# Substitutions in a minibinder against ribosomal protein bL9

The target is bL9, a protein of the large ribosomal subunit, from a bacterium of the Parcubacteria group. The sequence used may cover just one domain.

Target sequence: MKVILLKQVDNLGEQWDIKSVADGYARNFLIPKGFAVLATVDAVADANKRKEDLSKLAEQDLSKVQELAGALADYEVIIPAKANENGTLYAGITPKIISEALAVQGFKVPSRQIKLEKALDAVGEYTVLLSFDHGLEANIKVIVEELPQEIKE

Its site spans a helix carrying E59, S63, Q66 and E67, a helix end and loop from V104 to F107, and a strand surface where Y75, E76, I78 and P80 lie alongside E145, L147 and P148. The binder has 70 residues and presents two helices to this site.

Starting sequence: SLEEKLERLIELAKKLQEMQPQLAISFEKFQESRKKGGGEGEEEYRSIQKKMKKLNKEYNRVLREVLRAA

Computed backbone of the complex, before any changes:
């Protein structure tokens, strides 16, 4: 019996896959549990179109992420911050602050994609990992410089 | 002057943010053409990209001047 998977099923396939399975398995488990439907001619055509649409969207997203990762590789972002006499920051530099600094320069990188183990707590130069979708990564250089006392940010 | 440099930073940031949607649109056009074996839109995309890179460098240069002036 041919069925169309409505969700991923371990050791069988992905959503919208068309699979040949034992009749009892389909009738007594997959279909009653909502994991699959019968692969009629119309259902197969619809499933193939949905699978194609998902593949096209994934390709478009991958292309965007590849270009962004390439543009941000070794990119330098300068973040002015208030520091004490030892160079220790009064407020740590968080992924949100880095995301906002990148946005000022025209890069849209959500804070969840900026990987810091802890907030940056001192002036200096840091290599910060950006982790994009599709397993793509880039390292940026974050330069934390002391904000002069007379400039009100 | 410091005030002029701060105004320049604001101007550069505005321009970069305004160009971001244009870059995204031109990239989609270029990638769509590329899937069909063409190269239409590549020159427009690369021109916008190059201009933004110049503005990014200018932004960083002016920002460093502001930070050094104090």
């Amino acid at each position: 019996m041919k069925v169309i998977l409505l969700k991923q099923v371990d050791n069988l396939g992905e959503q919208w896959d068309i699979k040949s399975v034992a009749d009892g398995y389909a009738r007594n488990f997959l279909i009653p549990k909502g994991f699959a439907v019968l692969a009629t001619v119309d259902a197969v055509a619809d499933a193939n179109k949905r699978k194609e649409d998902l593949s096209k969207l994934a390709e478009q997203d991958l292309s965007k992420v590849q270009e962004l990762a390439g543009a941000l590789a070794d990119y330098e972002v300068i973040i002015p911050a208030k520091a004490n006499e030892n160079g220790t920051l009064y407020a740590g530099i968080t992924p949100k602050i880095i995301s906002e600094a990148l946005a000022v320069q025209g890069f849209k990188v959500p804070s969840r994609q900026i990987k810091l183990e802890k907030a940056l707590d001192a002036v200096g130069e840091y290599t910060v990992l950006l982790s994009f979708d599709h397993g793509l990564e880039a390292n940026i250089k974050v330069i934390v410089e002391e904000l002069p006392q007379e400039i009100k940010e | 002057s410091l005030e002029e440099k701060l105004e320049r930073l604001i101007e550069l940031a505005k321009k970069l943010q305004e160009m971001q949607p244009q870059l995204a649109i031109s990239f989609e056009k270029f990638q769509e053409s590329r899937k069909k074996g063409g190269g239409e839109g590549e020159e427009e995309y690369r021109s916008i990209q190059k201009k933004m890179k110049k503005l990014n460098k200018e932004y960083n240069r002016v920002l460093r001047e502001v930070l050094r002036a104090a």

Every structure and binding outcome here comes from computation, and none from experiment. Each design is compared with the parent sequence, the best one up to that point, which changes only when a design improves on it.

## N60M

Where N60M is made, the binder's predicted affinity falls sharply. N60, on helix 2, hydrogen-bonds to the target's Q105 and E76 backbone and rests against I78. With methionine, no reliable complex emerges, probably because a nonpolar side chain cannot replace those bonds.

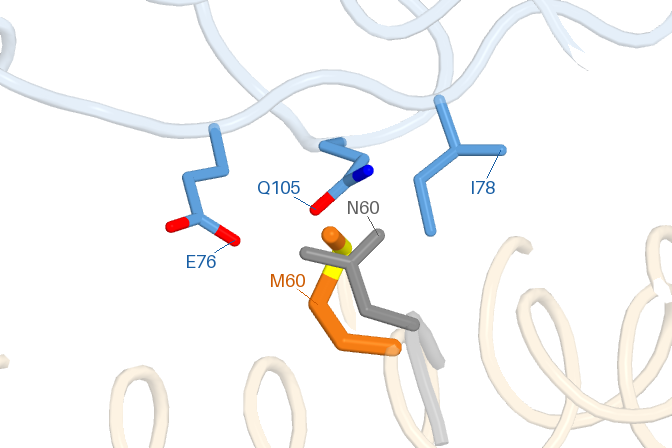
N60M overlaid on the parent's pose near target E76, I78 and Q105, with the old side chain gray, the new one orange and target residues blue. The close-ups each come from a single predicted structure, whose polar contacts are dashed; the discussion ignores those that don't recur across predictions.

## R64S and L67E

Next come R64S and L67E. The predicted call: greatly reduced binding, with no dependable pose. On helix 2, R64 forms a salt bridge with the target's E76, while L67 covers its P80, E145, L147 and P148. Removing a positive charge and adding a negative one near glutamates could each be costly.

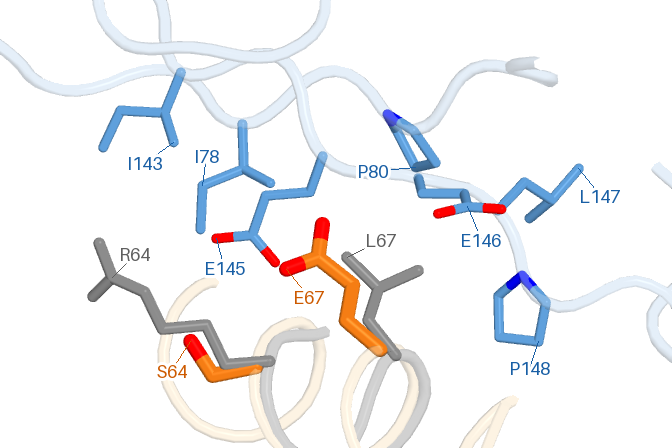
R64S and L67E overlaid on the parent's pose near target I78, P80 and E145.

## L16F

L16F is worth a look, because it is predicted to improve binding. On helix 1, leucine touches only the target's Q105, whereas phenylalanine also reaches Y75 and F107. The larger ring plausibly fills space between these aromatic residues. Nearby, binder Q20 gains a hydrogen bond to the target's Q105 backbone, although N56 loses one to Q105. L16F joins the parent sequence.

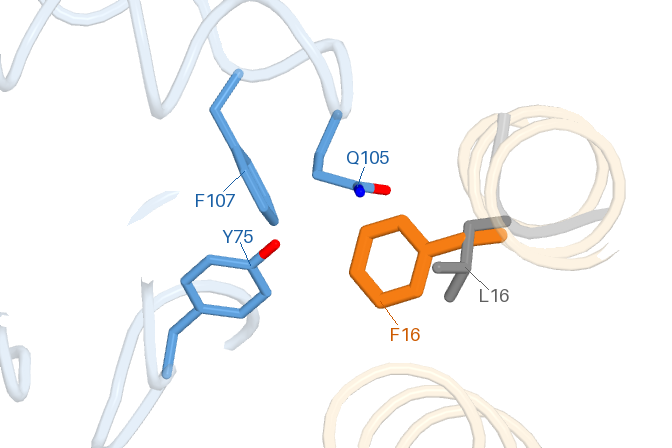
L16F near target Y75, Q105 and F107, with the earlier binder superimposed.

## L67W

With L67W, predicted affinity is roughly preserved. The parent's leucine now rests on the target's P80, and tryptophan adds I78 and P148. However, the pose shifts, and binder F16 and Q17 lose their hold on the target's V104–Q105 segment. Gains and losses seem to cancel, and leucine stays.

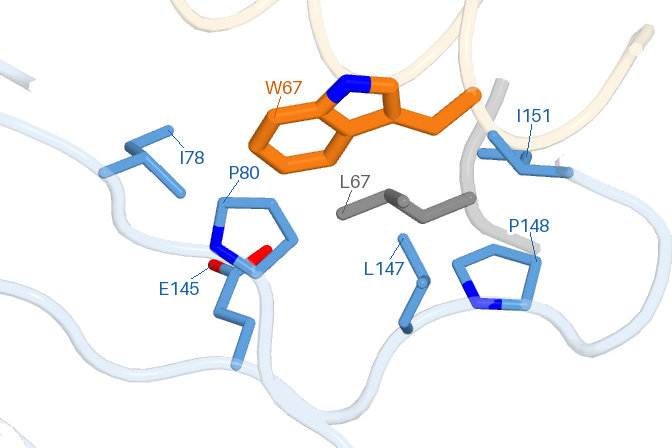
L67W near target I78, P80 and P148.

## F16Y and A70V

For F16Y with A70V, the prediction is reduced binding. Tyrosine keeps the target's Y75 and F107 but loses Q105, and binder Q17 lets go of V104 and Q105. At the binder's tail, valine meets the target's I151 where alanine grazed P148. The added hydroxyl may unsettle the loop contacts, though valine could share the blame.

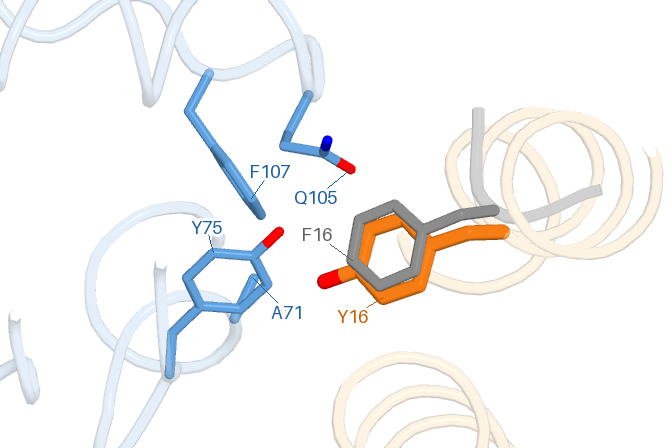
F16Y near target Y75, Q105 and F107.

## L67R

L67R merits attention because it is predicted to impair binding severely. Leucine's contact with the target's P80 gives way to a model with no trustworthy placement. Despite the target's nearby E145, this spot appears to favor a nonpolar surface over a charge.

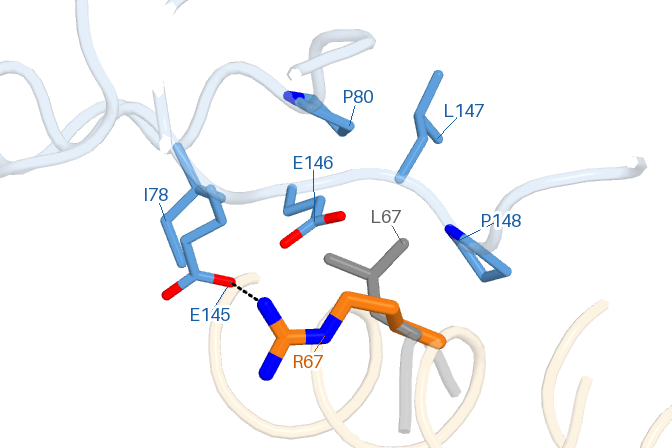
L67R near target P80, E145 and L147.

## Y59H and L67Y

When Y59H and L67Y are made, modelled affinity slips. Histidine hydrogen-bonds to the target's Q105, which Y59 only brushed, and Y67 keeps P80 while adding P148 and a hydrogen bond to E145. Meanwhile, binder F16, Q17 and Q20 lose contacts with the target's V104 and Q105. The new bonds apparently fail to repay those losses.

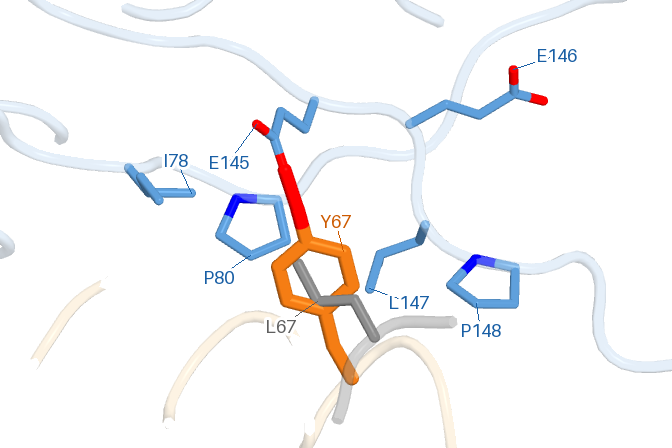
L67Y near target P80, E145 and P148.

## K53R and L67I

Now take K53R and L67I. The predicted call: enhanced binding. Binder position 53 stays peripheral, skimming the target's A73 before and G70 and A73 afterward. Isoleucine keeps the target's P80 and adds E145 and L147. A better fit of its branched side chain is a plausible cause, but neither substitution is tested alone. Both enter the parent sequence.

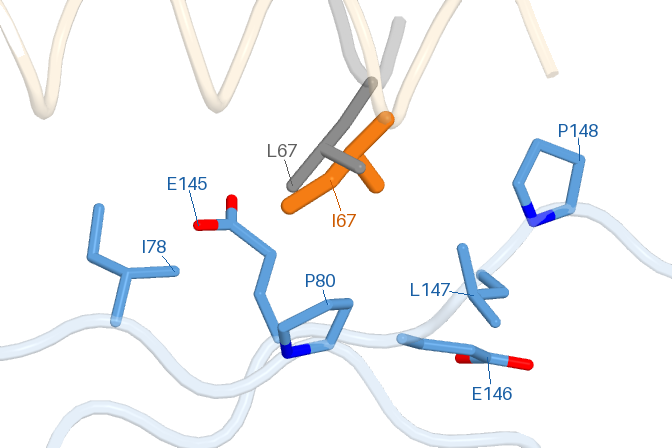
L67I near target P80, E145 and L147.

## F27Y and N56V

F27Y with N56V deserves a look, because the pair is expected to weaken binding greatly. F27 lies against the target's Q66 and E67, while N56 hydrogen-bonds to its Y75 and E76 backbone. The variant has no credible pose. Valine cannot make those bonds and suits helices poorly, although the new hydroxyl at 27 may also matter.

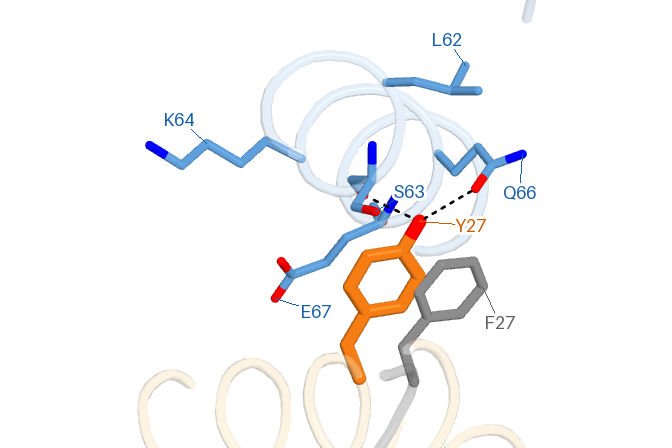
F27Y near target S63, Q66 and E67.

## Q20R and E28K

With Q20R and E28K, predicted affinity drops. Arginine keeps the target's F107 contact and gains a salt bridge to E67, but trades glutamine's bond to the Q105 backbone for one to G106. Binder position 28 makes no lasting contact either way. The original bond may be the more useful, though a charge effect from E28K cannot be excluded.

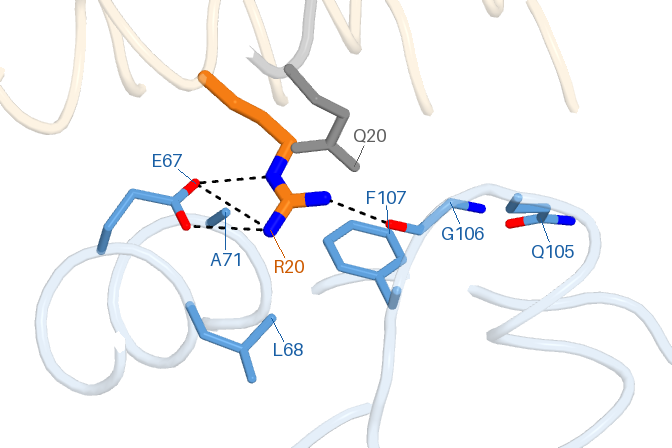
Q20R near target E67, Q105, G106 and F107.

## R68M

For R68M, the computed verdict is reduced binding. R68, near the binder's end, forms a salt bridge with the target's E145. Methionine finds no stable partner, and binder I67 also loses E145. The missing charge pair is the simplest explanation.

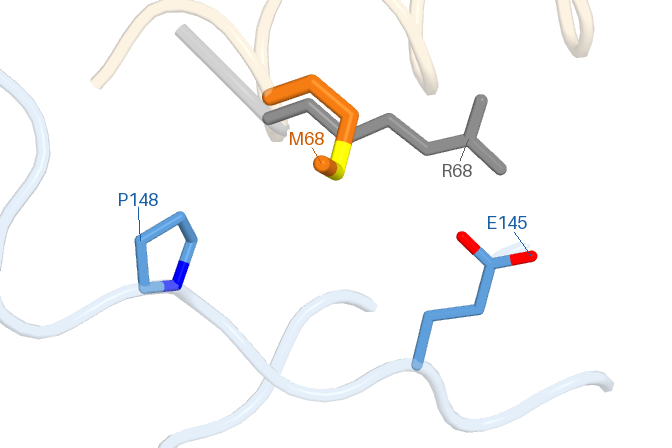
R68M near target E145 and P148.

## F27Q and R64A

F27Q with R64A is instructive, because it is predicted to impair binding heavily. The pair removes the ring lying on the target's Q66 and E67, along with an arginine that now covers its I78 and forms a salt bridge with E145. No convincing complex remains, perhaps because both helices lose support at once.

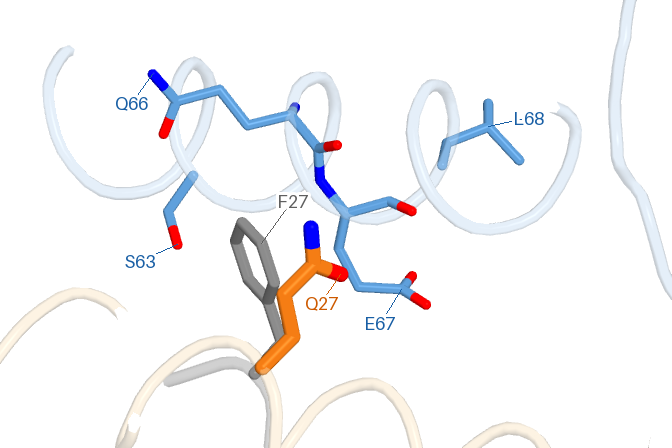
F27Q overlaid on the parent's pose near target S63, Q66 and E67.

## Q17A and R64E

Where Q17A and R64E are made, predicted affinity plunges. Alanine gives up Q17's hydrogen bond to the target's V104 backbone and its contacts with Q105 and G106. Binder E64 still touches the target's I78, but puts a negative charge beside E145, arginine's former partner. Lost anchoring and repulsion may both contribute.

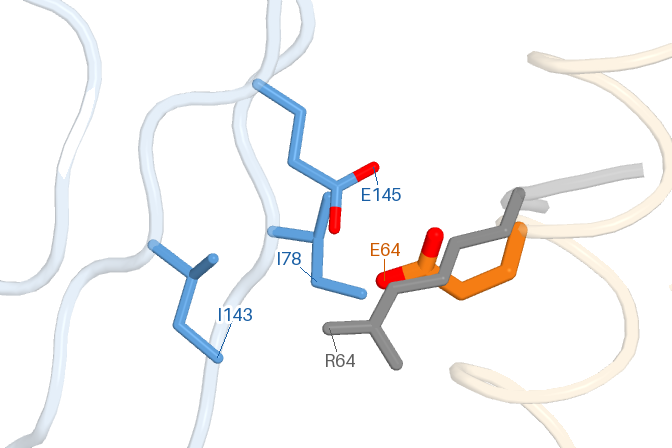
R64E near target I78, I143 and E145.

## L23K and L63Y

Consider L23K with L63Y. The predicted call: much weaker binding. Lysine keeps leucine's contact with the target's E67 and adds a salt bridge, while tyrosine extends from its I78 to P80. Elsewhere, binder Q17 loses the target's G106 and Q20 loses F107. These modest changes do not readily explain so large a decline.

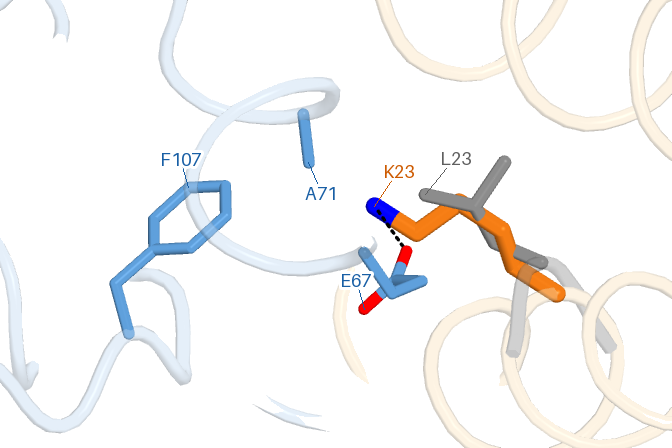
L23K near target E67, A71 and F107.

## A24I and R68F

A24I with R68F is worth examining, because modelled binding suffers badly. Isoleucine, like alanine, only grazes the target's E67. Phenylalanine replaces the salt bridge to its E145 with glancing contacts, and binder K35 loses its bridge to the target's E59. The result echoes R68M, but A24I may contribute to the larger drop.

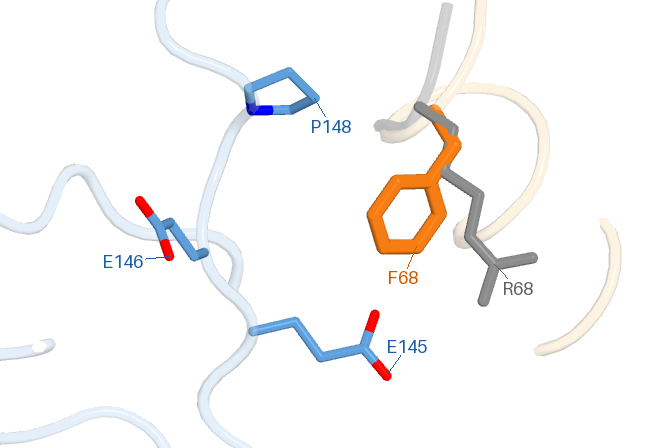
R68F near target E145, E146 and P148.

## L23K and N60M

With L23K and N60M, expected affinity falls steeply, and the binder cannot be reliably placed. In the parent, L23 touches the target's E67 and N60 bonds to its E76 backbone. N60M alone already disrupted the pose in an earlier parent, so this design says little about lysine.

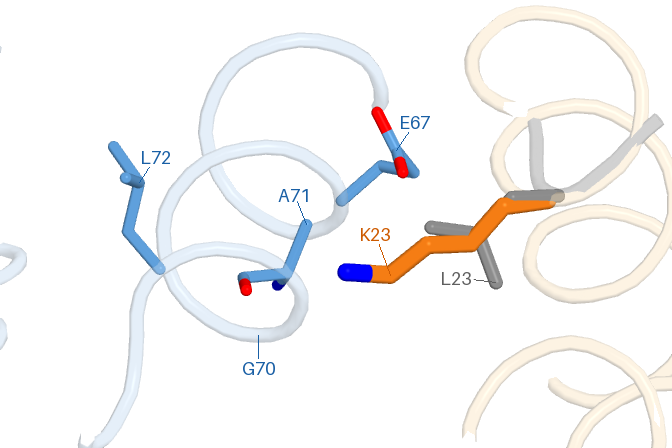
L23K overlaid on the parent's pose near target E67, G70 and A71.

## Q17R and A24Q

Turning to Q17R and A24Q, the prediction is enhanced binding. Arginine preserves the bond to the target's V104 backbone and the Q105 and G106 contacts, and also lies against V104. Where alanine hardly reached the target's E67, Q24 rests on K64 and E67 and hydrogen-bonds to S63. Either extension could help, and both join the parent sequence.

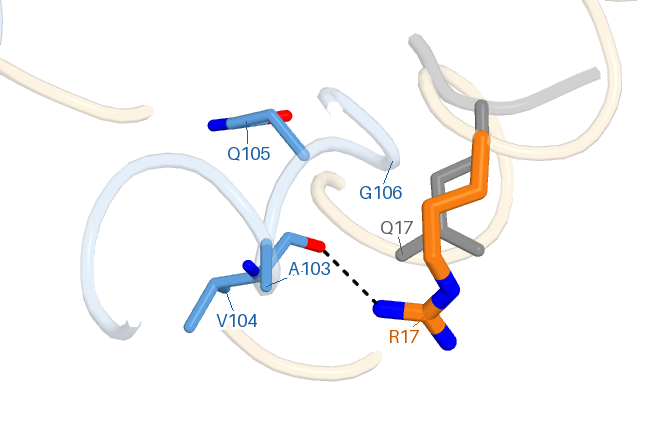
Q17R near target V104, Q105 and G106.

## Q20V

Q20V is worth a look, because it is predicted to impair binding strongly. Glutamine bonds to the target's Q105 backbone and touches F107, whereas valine merely brushes Q105 and G106. Binder Q24 also loses its bond to the target's S63. Together with Q20R, this suggests that glutamine's particular reach and hydrogen bonding suit the position.

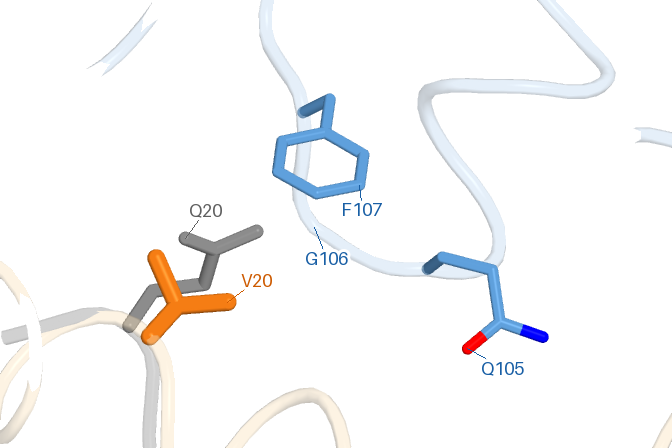
Q20V near target Q105, G106 and F107.

## The final design

The best design carries L16F, Q17R, A24Q, K53R and L67I. It is predicted to bind far better than the starting sequence, through a confidently modelled interface.

Final sequence: SLEEKLERLIELAKKFREMQPQLQISFEKFQESRKKGGGEGEEEYRSIQKKMRKLNKEYNRVLREVIRAA

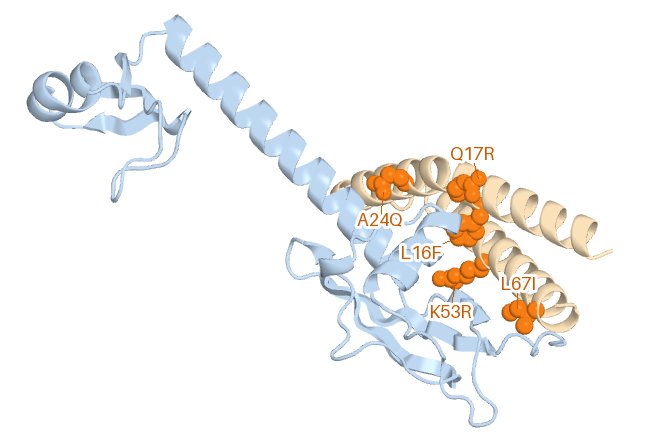
The final complex, with the target pale blue, the binder pale orange and side chains that differ from the start as orange spheres.

## What this target wants from a binder

At the target's V104–F107 segment, the predictions favor phenylalanine at binder position 16, with long polar side chains that bond to the backbone: arginine or glutamine at 17 and glutamine at 20. Along the target's S63–E67 helix, they favor binder L23 and F27 for packing and Q24 for hydrogen bonding, though these positions were only varied in pairs with others.

On the strand surface, the predictions favor binder N56 and especially N60, which bond to the target's E76 backbone. Binder L63 and I67 provide nonpolar cover for the target's I78 and P80. Arginines at binder positions 64 and 68 suit the acidic surroundings of the target's E145, although only R64 keeps its salt bridge in the final model.

The predictions discourage replacing the binder's backbone-bonding amides with nonpolar residues, putting a charge at 67, or removing the positive charge at 64 or 68. Extra bulk or a new salt bridge is no guarantee of gain, particularly when the binder's hold on the target's V104–F107 segment loosens.